# Minibinder variants against a DUF2007 domain-containing protein from Betaproteobacteria

Target sequence: MRRVYVATTPLDAYLLRDQLAHAGIDAKVFNEFARGALGDIPCDAAQPQLWVDDEDEARAESVVRDFATRRATAGSRSCRHCGEENPESFELCWNCGAGL

Starting binder: SSPEELREMREISRELEEAEAMLEEARRMVRELRRRPSEKIRRELRRLLAELRRRLDSLLVRAADFPEVLRKVMVAYQYMEFIRKKFEEVVAAQ

All structures and effects described here were predicted, and none rests on a binding measurement.

## Around the target's L11 and W94

The first variant, R27D with M74K, fell far below the starting design in predicted binding. Binder R27 had lain against target W94 and hydrogen-bonded to its backbone, while M74 had covered the target's L11, Y14 and L15. No reliable pose emerged. Putting a charge on that hydrophobic patch was a plausible cost, though either mutation could have been responsible.

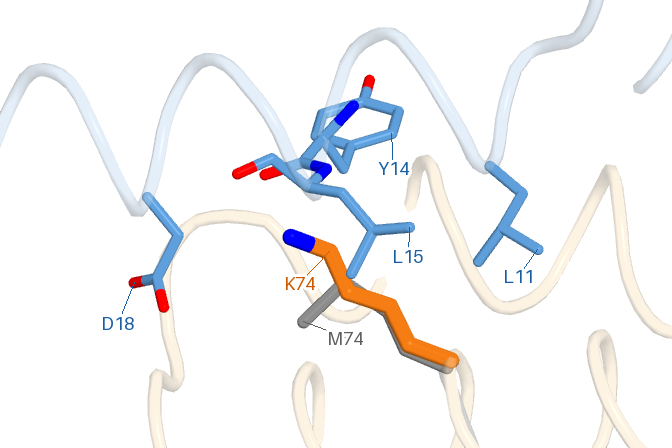
M74K laid onto the earlier pose, with the old side chain gray, the new one orange and target L11, Y14, L15 and D18 blue. Dashes in these pictures mark polar contacts in a single prediction; the discussion ignores those that don't recur across predictions.

With R27M and Q78R adopted, the target was predicted to be held about as tightly. M27 lost the backbone hydrogen bond but stayed against target W94, which binder I83 now also met. R78 rested on target L11 as glutamine had. Long, flexible side chains apparently preserved enough packing, and the starting design remained the current lead.

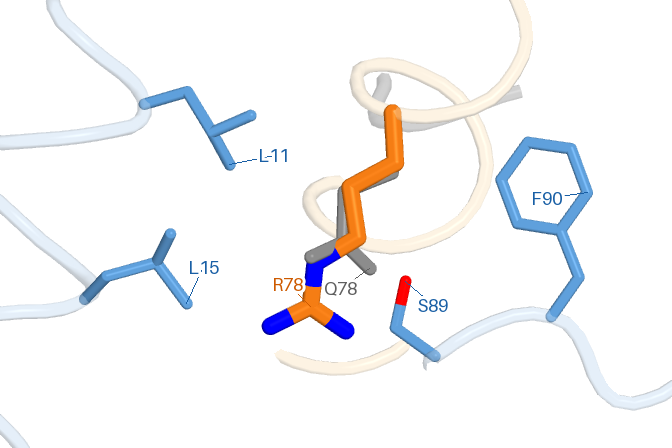
Q78R beside target L11, L15, S89 and F90.

R27L with E81D greatly impaired modelled binding. L27 kept the packing on target W94 without the hydrogen bond, and binder R31 lost its bond to the backbone of target N95. Position 81 only grazed target L11 before and after. Weaker anchoring of helix 1 may have mattered, although methionine had also given up the bond at 27 without such a penalty.

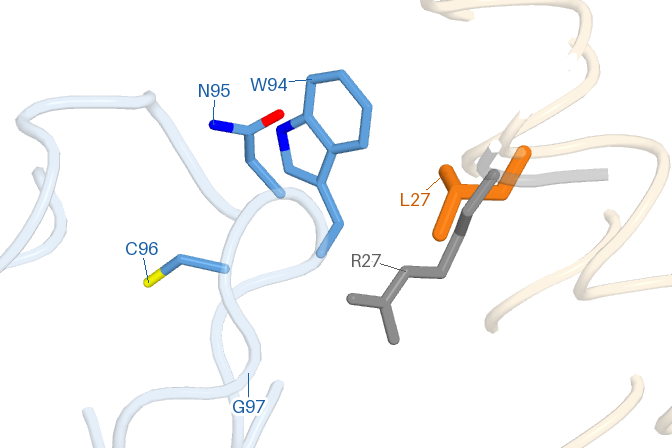
R27L near target W94, N95, C96 and G97.

With Q78A and F82W, the binder's predicted hold tightened. Like the phenylalanine, W82 packed against target P87, F90 and W94, but it also reached E85 and N86 and hydrogen-bonded to the E85 backbone. A78 sat against target F90 instead of L11. Binder K86 gained a salt bridge to target E85 and I83 met W94, although binder E89 came near the like-charged E85, and V30 and R31 lost packing.

The larger ring, with its NH donor, seemed well suited to this partly polar, partly hydrophobic site, but neither mutation was tested alone. The pair became the current lead.

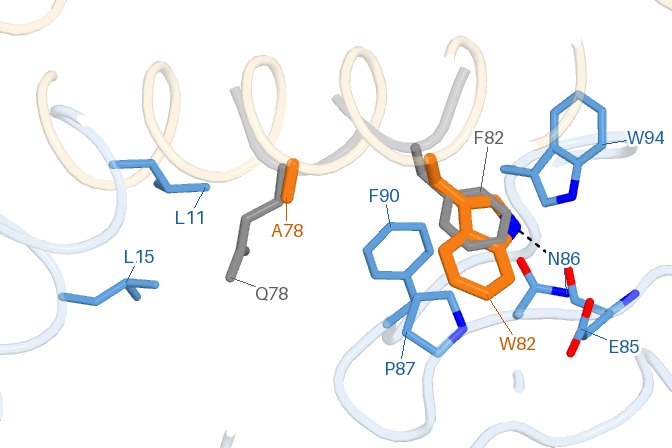
F82W and Q78A among target L11, E85, N86, P87, F90 and W94.

## Helix 2 and the margins of the interface

The substitution set R31K, R53M stood about level with the current lead in the predictions. Lysine brushed target N95 just as arginine had, and M53 gave up a faint contact with target P10. Binder V61 also left target A34. These marginal contacts apparently contributed little, and the lead was kept.

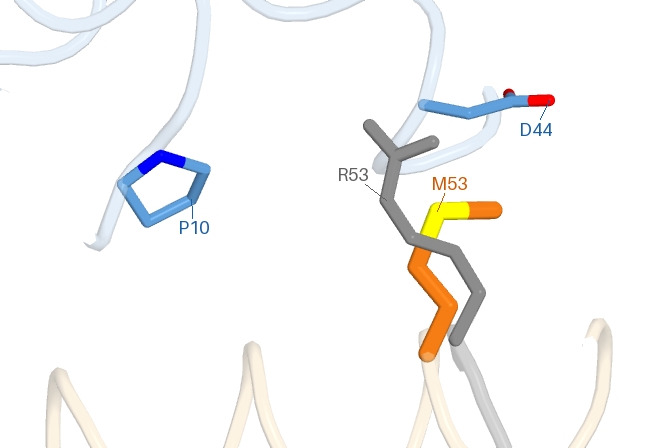
R53M with target P10 and D44.

Once D57Y and A78V were introduced, the target was expected to be held more weakly. Position 57 moved from target F33 to P10, and V78 added L11 to its contact with F90. Binder K85 and K86 gained salt bridges to target E85 and E84, respectively, but Y79 lost its hydrogen bond to the target's L92 backbone and R27 its packing on N95. The added bulk may have disturbed the neighbouring fit.

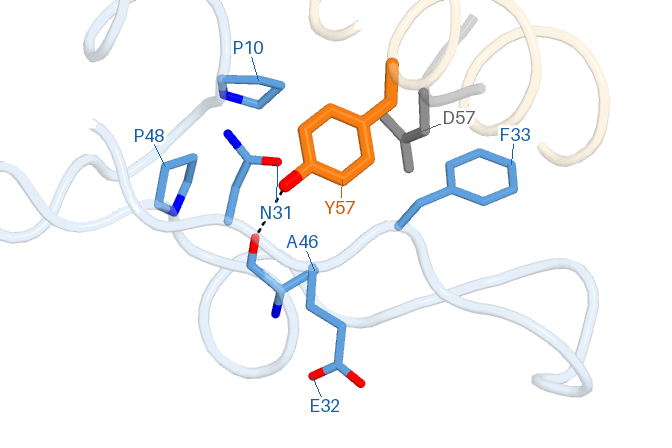
D57Y near target P10, N31, F33 and A46.

A64L with E81W severely weakened predicted binding. Binder A64 had nestled against target Y14 while its backbone hydrogen-bonded to R17. Leucine kept the packing but lost the bond, perhaps by holding the backbone farther away. W81 found no steady partner, where glutamate had skimmed target T9.

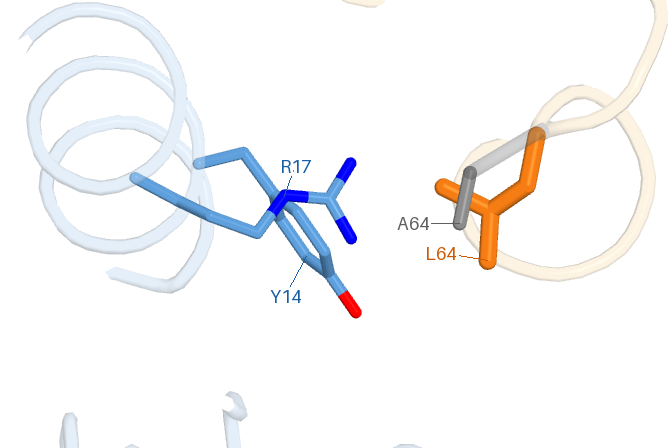
A64L beside target Y14 and R17.

With R31Q and V61A, the modelled grip strengthened. Q31 hydrogen-bonded to target N95, which arginine had hardly reached. A61 only brushed target Y14 and N31, whereas valine had packed against A34. Pairing two amides, each able to donate and accept, offered a reasonable explanation, though the smaller residue at 61 may also have helped. Both mutations entered the current lead.

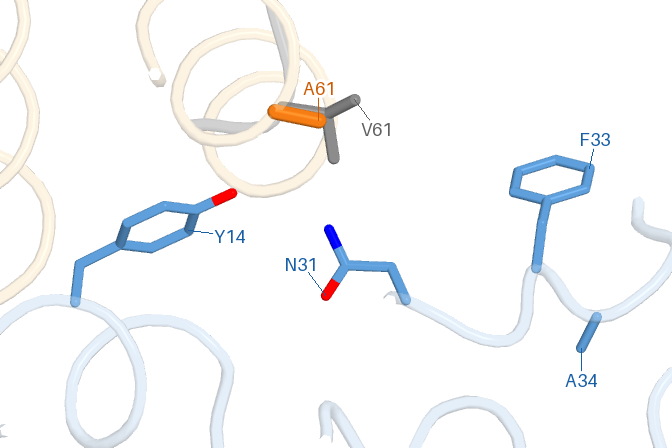
V61A with target Y14, N31, F33 and A34.

## The target helix from P10 to R17

The set Q31T, M74I ranked far beneath the current lead in predicted binding. T31 lost the hydrogen bond to target N95, and I74 retained target L11 and L15 but no longer met Y14. Both replacements were shorter and branched near the backbone, so lost reach was a likely problem.

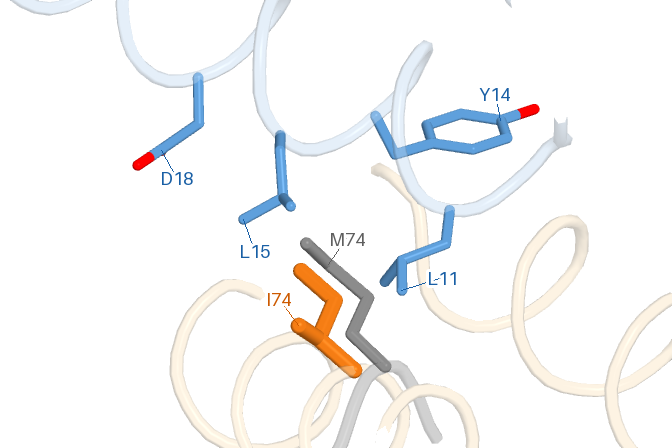
M74I facing target L11, Y14, L15 and D18.

With A64P and A78N in place, the target was predicted to be held far more weakly. P64 stayed on target Y14 without the backbone bond to R17, and proline could have strained helix 2. Polar N78 scarcely met target L11 and F90, where alanine had packed on F90. Binder Y79 lost its bond to target L92, and a new contact between binder L60 and target L11 did not make up the difference.

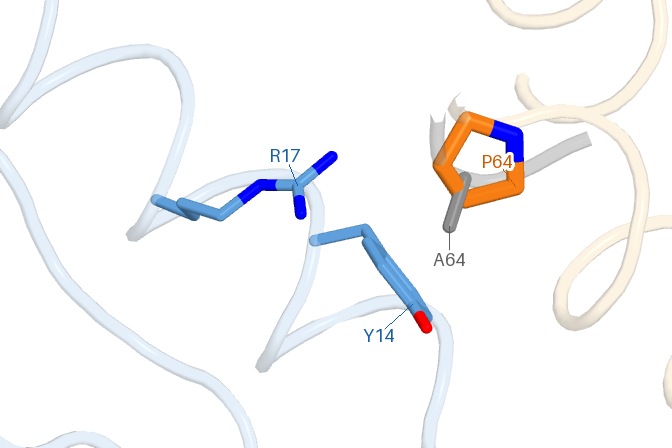
A64P beside target Y14 and R17.

L60Y with D65E impaired computed binding. The pose shifted, and position 60 left target P10 and Y14 for target E61 and R65. Binder A64 lost its contacts with Y14 and R17, and M74 lost L11, although helix 1 gained contacts at W94 and N95. In the adjoining binder loop, E65 lost aspartate's slight touch on target R17. Tyrosine may have been too large for the leucine's site.

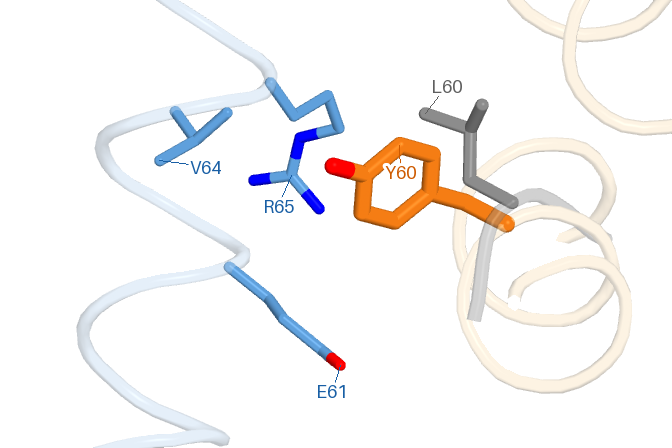
L60Y with target E61, V64 and R65, the old binder laid onto the new pose.

With A61E and E81D, the predicted hold was essentially unchanged, and the current lead stayed. Binder E61 grazed target Y14 and N31 as alanine had, while D81 lightly touched T9 and now L11. Both positions seemed peripheral enough to accept an acid. This also cast suspicion on R27L in the earlier pairing with E81D, though the background differed.

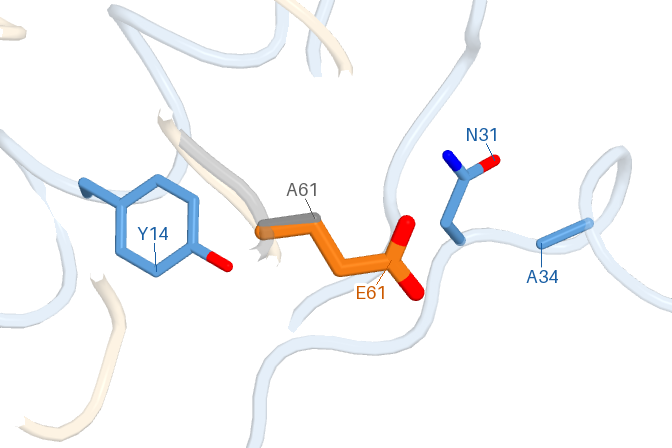
A61E near target Y14, N31 and A34.

## The W94 loop and its neighbours

The set A61P, I83W came out far behind the current lead in modelled binding. P61 packed against target F33 in place of alanine's light contacts, and W83 lay on target W94 as isoleucine had. The contacts did not explain the drop. Proline within helix 2 or crowding by the tryptophan were both possible causes.

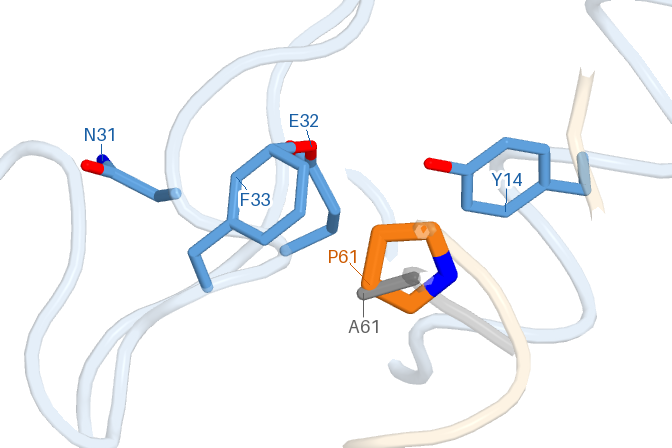
A61P with target Y14, N31, E32 and F33.

On adopting R27Y and R34L, the binder was expected to hold the target much more weakly. No dependable pose was found. Binder R27 had packed along target W94 and N95, and R34 had formed a salt bridge with target E84. Leucine could not supply that charge, and a rigid ring may have been a poor stand-in for the flexible chain at 27.

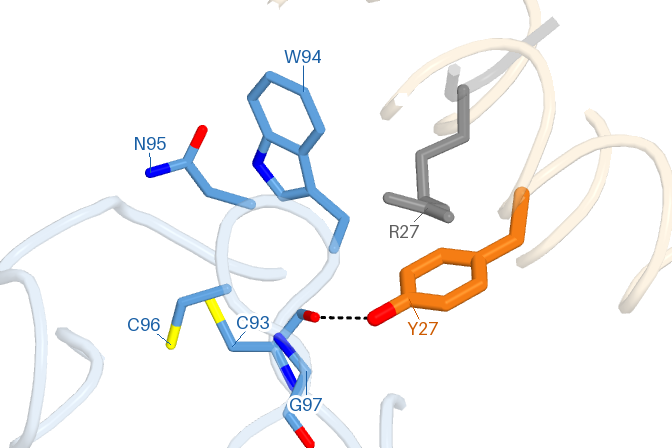
R27Y near target C93, W94, N95 and C96.

W82R with K86F sharply reduced predicted binding, again leaving the pose uncertain. Binder W82 had spanned target E85, N86, P87, F90 and W94, while K86 had paired with E85 and leaned on W94. Exchanging the aromatic and basic roles probably left these target residues without suitably placed partners.

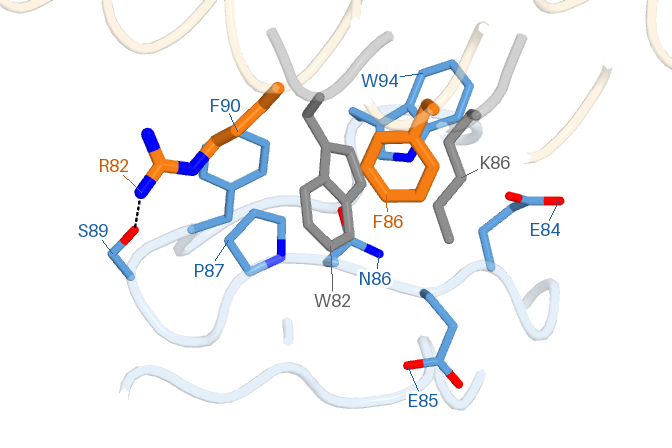
W82R and K86F among target E84, E85, P87, F90 and W94.

With Q31M and Y77V, the computed hold loosened greatly. M31 traded the hydrogen bond to target N95 for packing on W94 and N95. V77 kept target L11 but lost P10, which the tyrosine ring had covered. Binder L60 also left P10 and Y14 and, along with A61, met target F33. Uncovering the target helix may have cost more than the new packing returned.

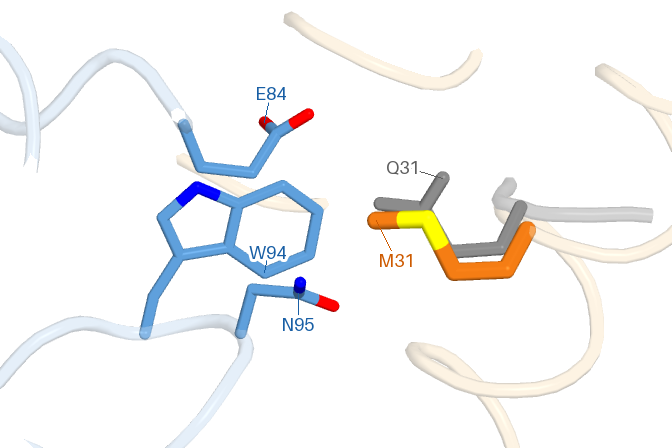
Q31M beside target E84, W94 and N95.

## Helices 2 and 3 against P10 and W94

The set D57S, Y79L outperformed the current lead in the predictions and replaced it. S57 skimmed target P10 just as aspartate had. L79 kept target W94 but gave up tyrosine's contact with F90 and its hydrogen bond to the L92 backbone. The contacts offered no clear reason for the gain, although removing a charge near P10 or relieving crowding near W94 might have helped. Losing the L92 bond was evidently not enough by itself to explain the earlier declines.

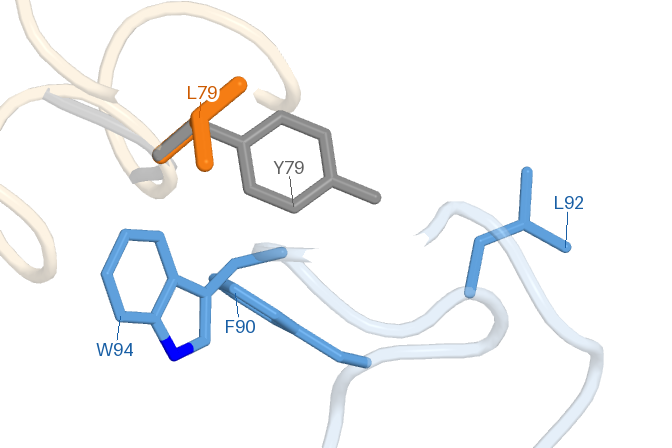
Y79L with target F90, L92 and W94.

With L60K and A64G adopted, the target was predicted to be held far more loosely, and no trustworthy pose remained. Binder L60 had covered target P10 and Y14, and A64 had met Y14 and R17. Lysine brought charge to a hydrophobic site, while glycine removed the packing methyl group and may have destabilized helix 2.

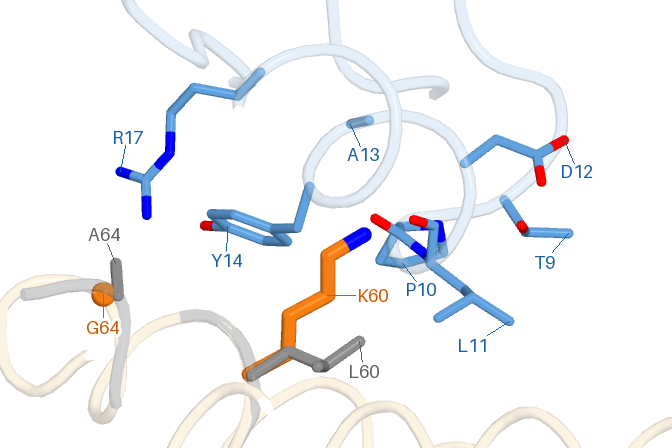
L60K and A64G laid onto the earlier pose, near target P10, L11, Y14 and R17.

S57R with I83L weakened modelled binding. R57 pressed on target P10, which serine had only brushed, and L83 stayed on target W94. Binder V30 and R34 gained packing on W94 and Q31 a bond to the N95 backbone, but R27 lost packing and a hydrogen bond at N95, and L79 left W94. As with tyrosine at 57, a large residue against P10 accompanied a decline, though neither was tested alone.

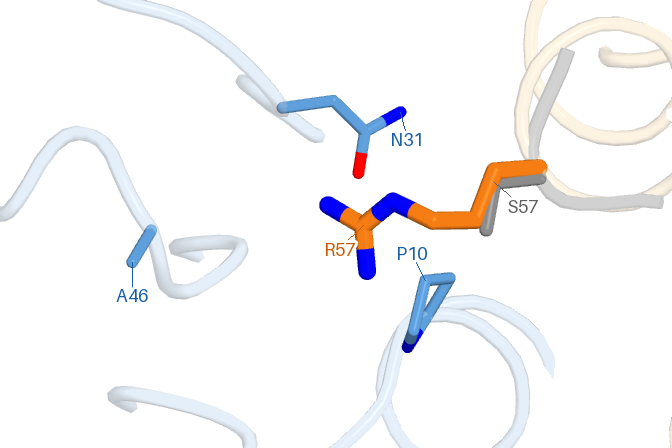
S57R near target P10, N31 and A46.

## What the predictions favored

The best design carried R31Q, D57S, V61A, Q78A, Y79L and F82W. It was predicted to bind far better than the starting design, with a confidently modelled interface.

Final binder: SSPEELREMREISRELEEAEAMLEEARRMVQELRRRPSEKIRRELRRLLAELRRRLSSLLARAADFPEVLRKVMVAYALMEWIRKKFEEVVAAQ

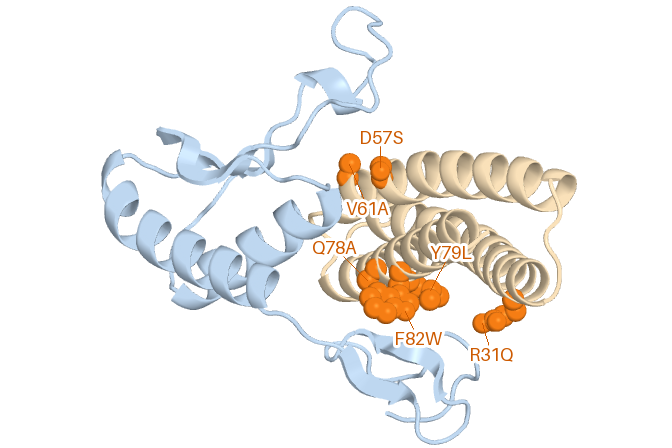
The whole final complex, with the target pale blue, the binder pale orange and side chains that differ from the start as orange spheres.

Because mutations came in pairs, preferences at single positions remained inferences. On the target helix bearing P10, L11, Y14 and L15, the predictions favored hydrophobic cover from binder L60, L70, M74 and Y77. They also favored alanine at 64, small enough to sit against Y14 while its backbone bonded to target R17.

Around target P87, F90 and W94, they favored tryptophan at binder position 82, bonded to the E85 backbone and flanked by A78, L79 and I83. At the polar rim, they favored a long, flexible side chain at 27 along W94, glutamine at 31 for target N95, and positive charges at 34 and 86 for target E84 and E85. Binder positions 53 and 61 tolerated some change, as did 81 to aspartate.

The predictions argued against charge at 60, 74 or 82, bulk at 57, 60 or 64, proline or glycine at the helix 2 positions tried, and shorter branched residues at 74 or 77. Extra contacts were no guarantee of improvement, particularly when the binder's cover of target P10 and Y14 was lost.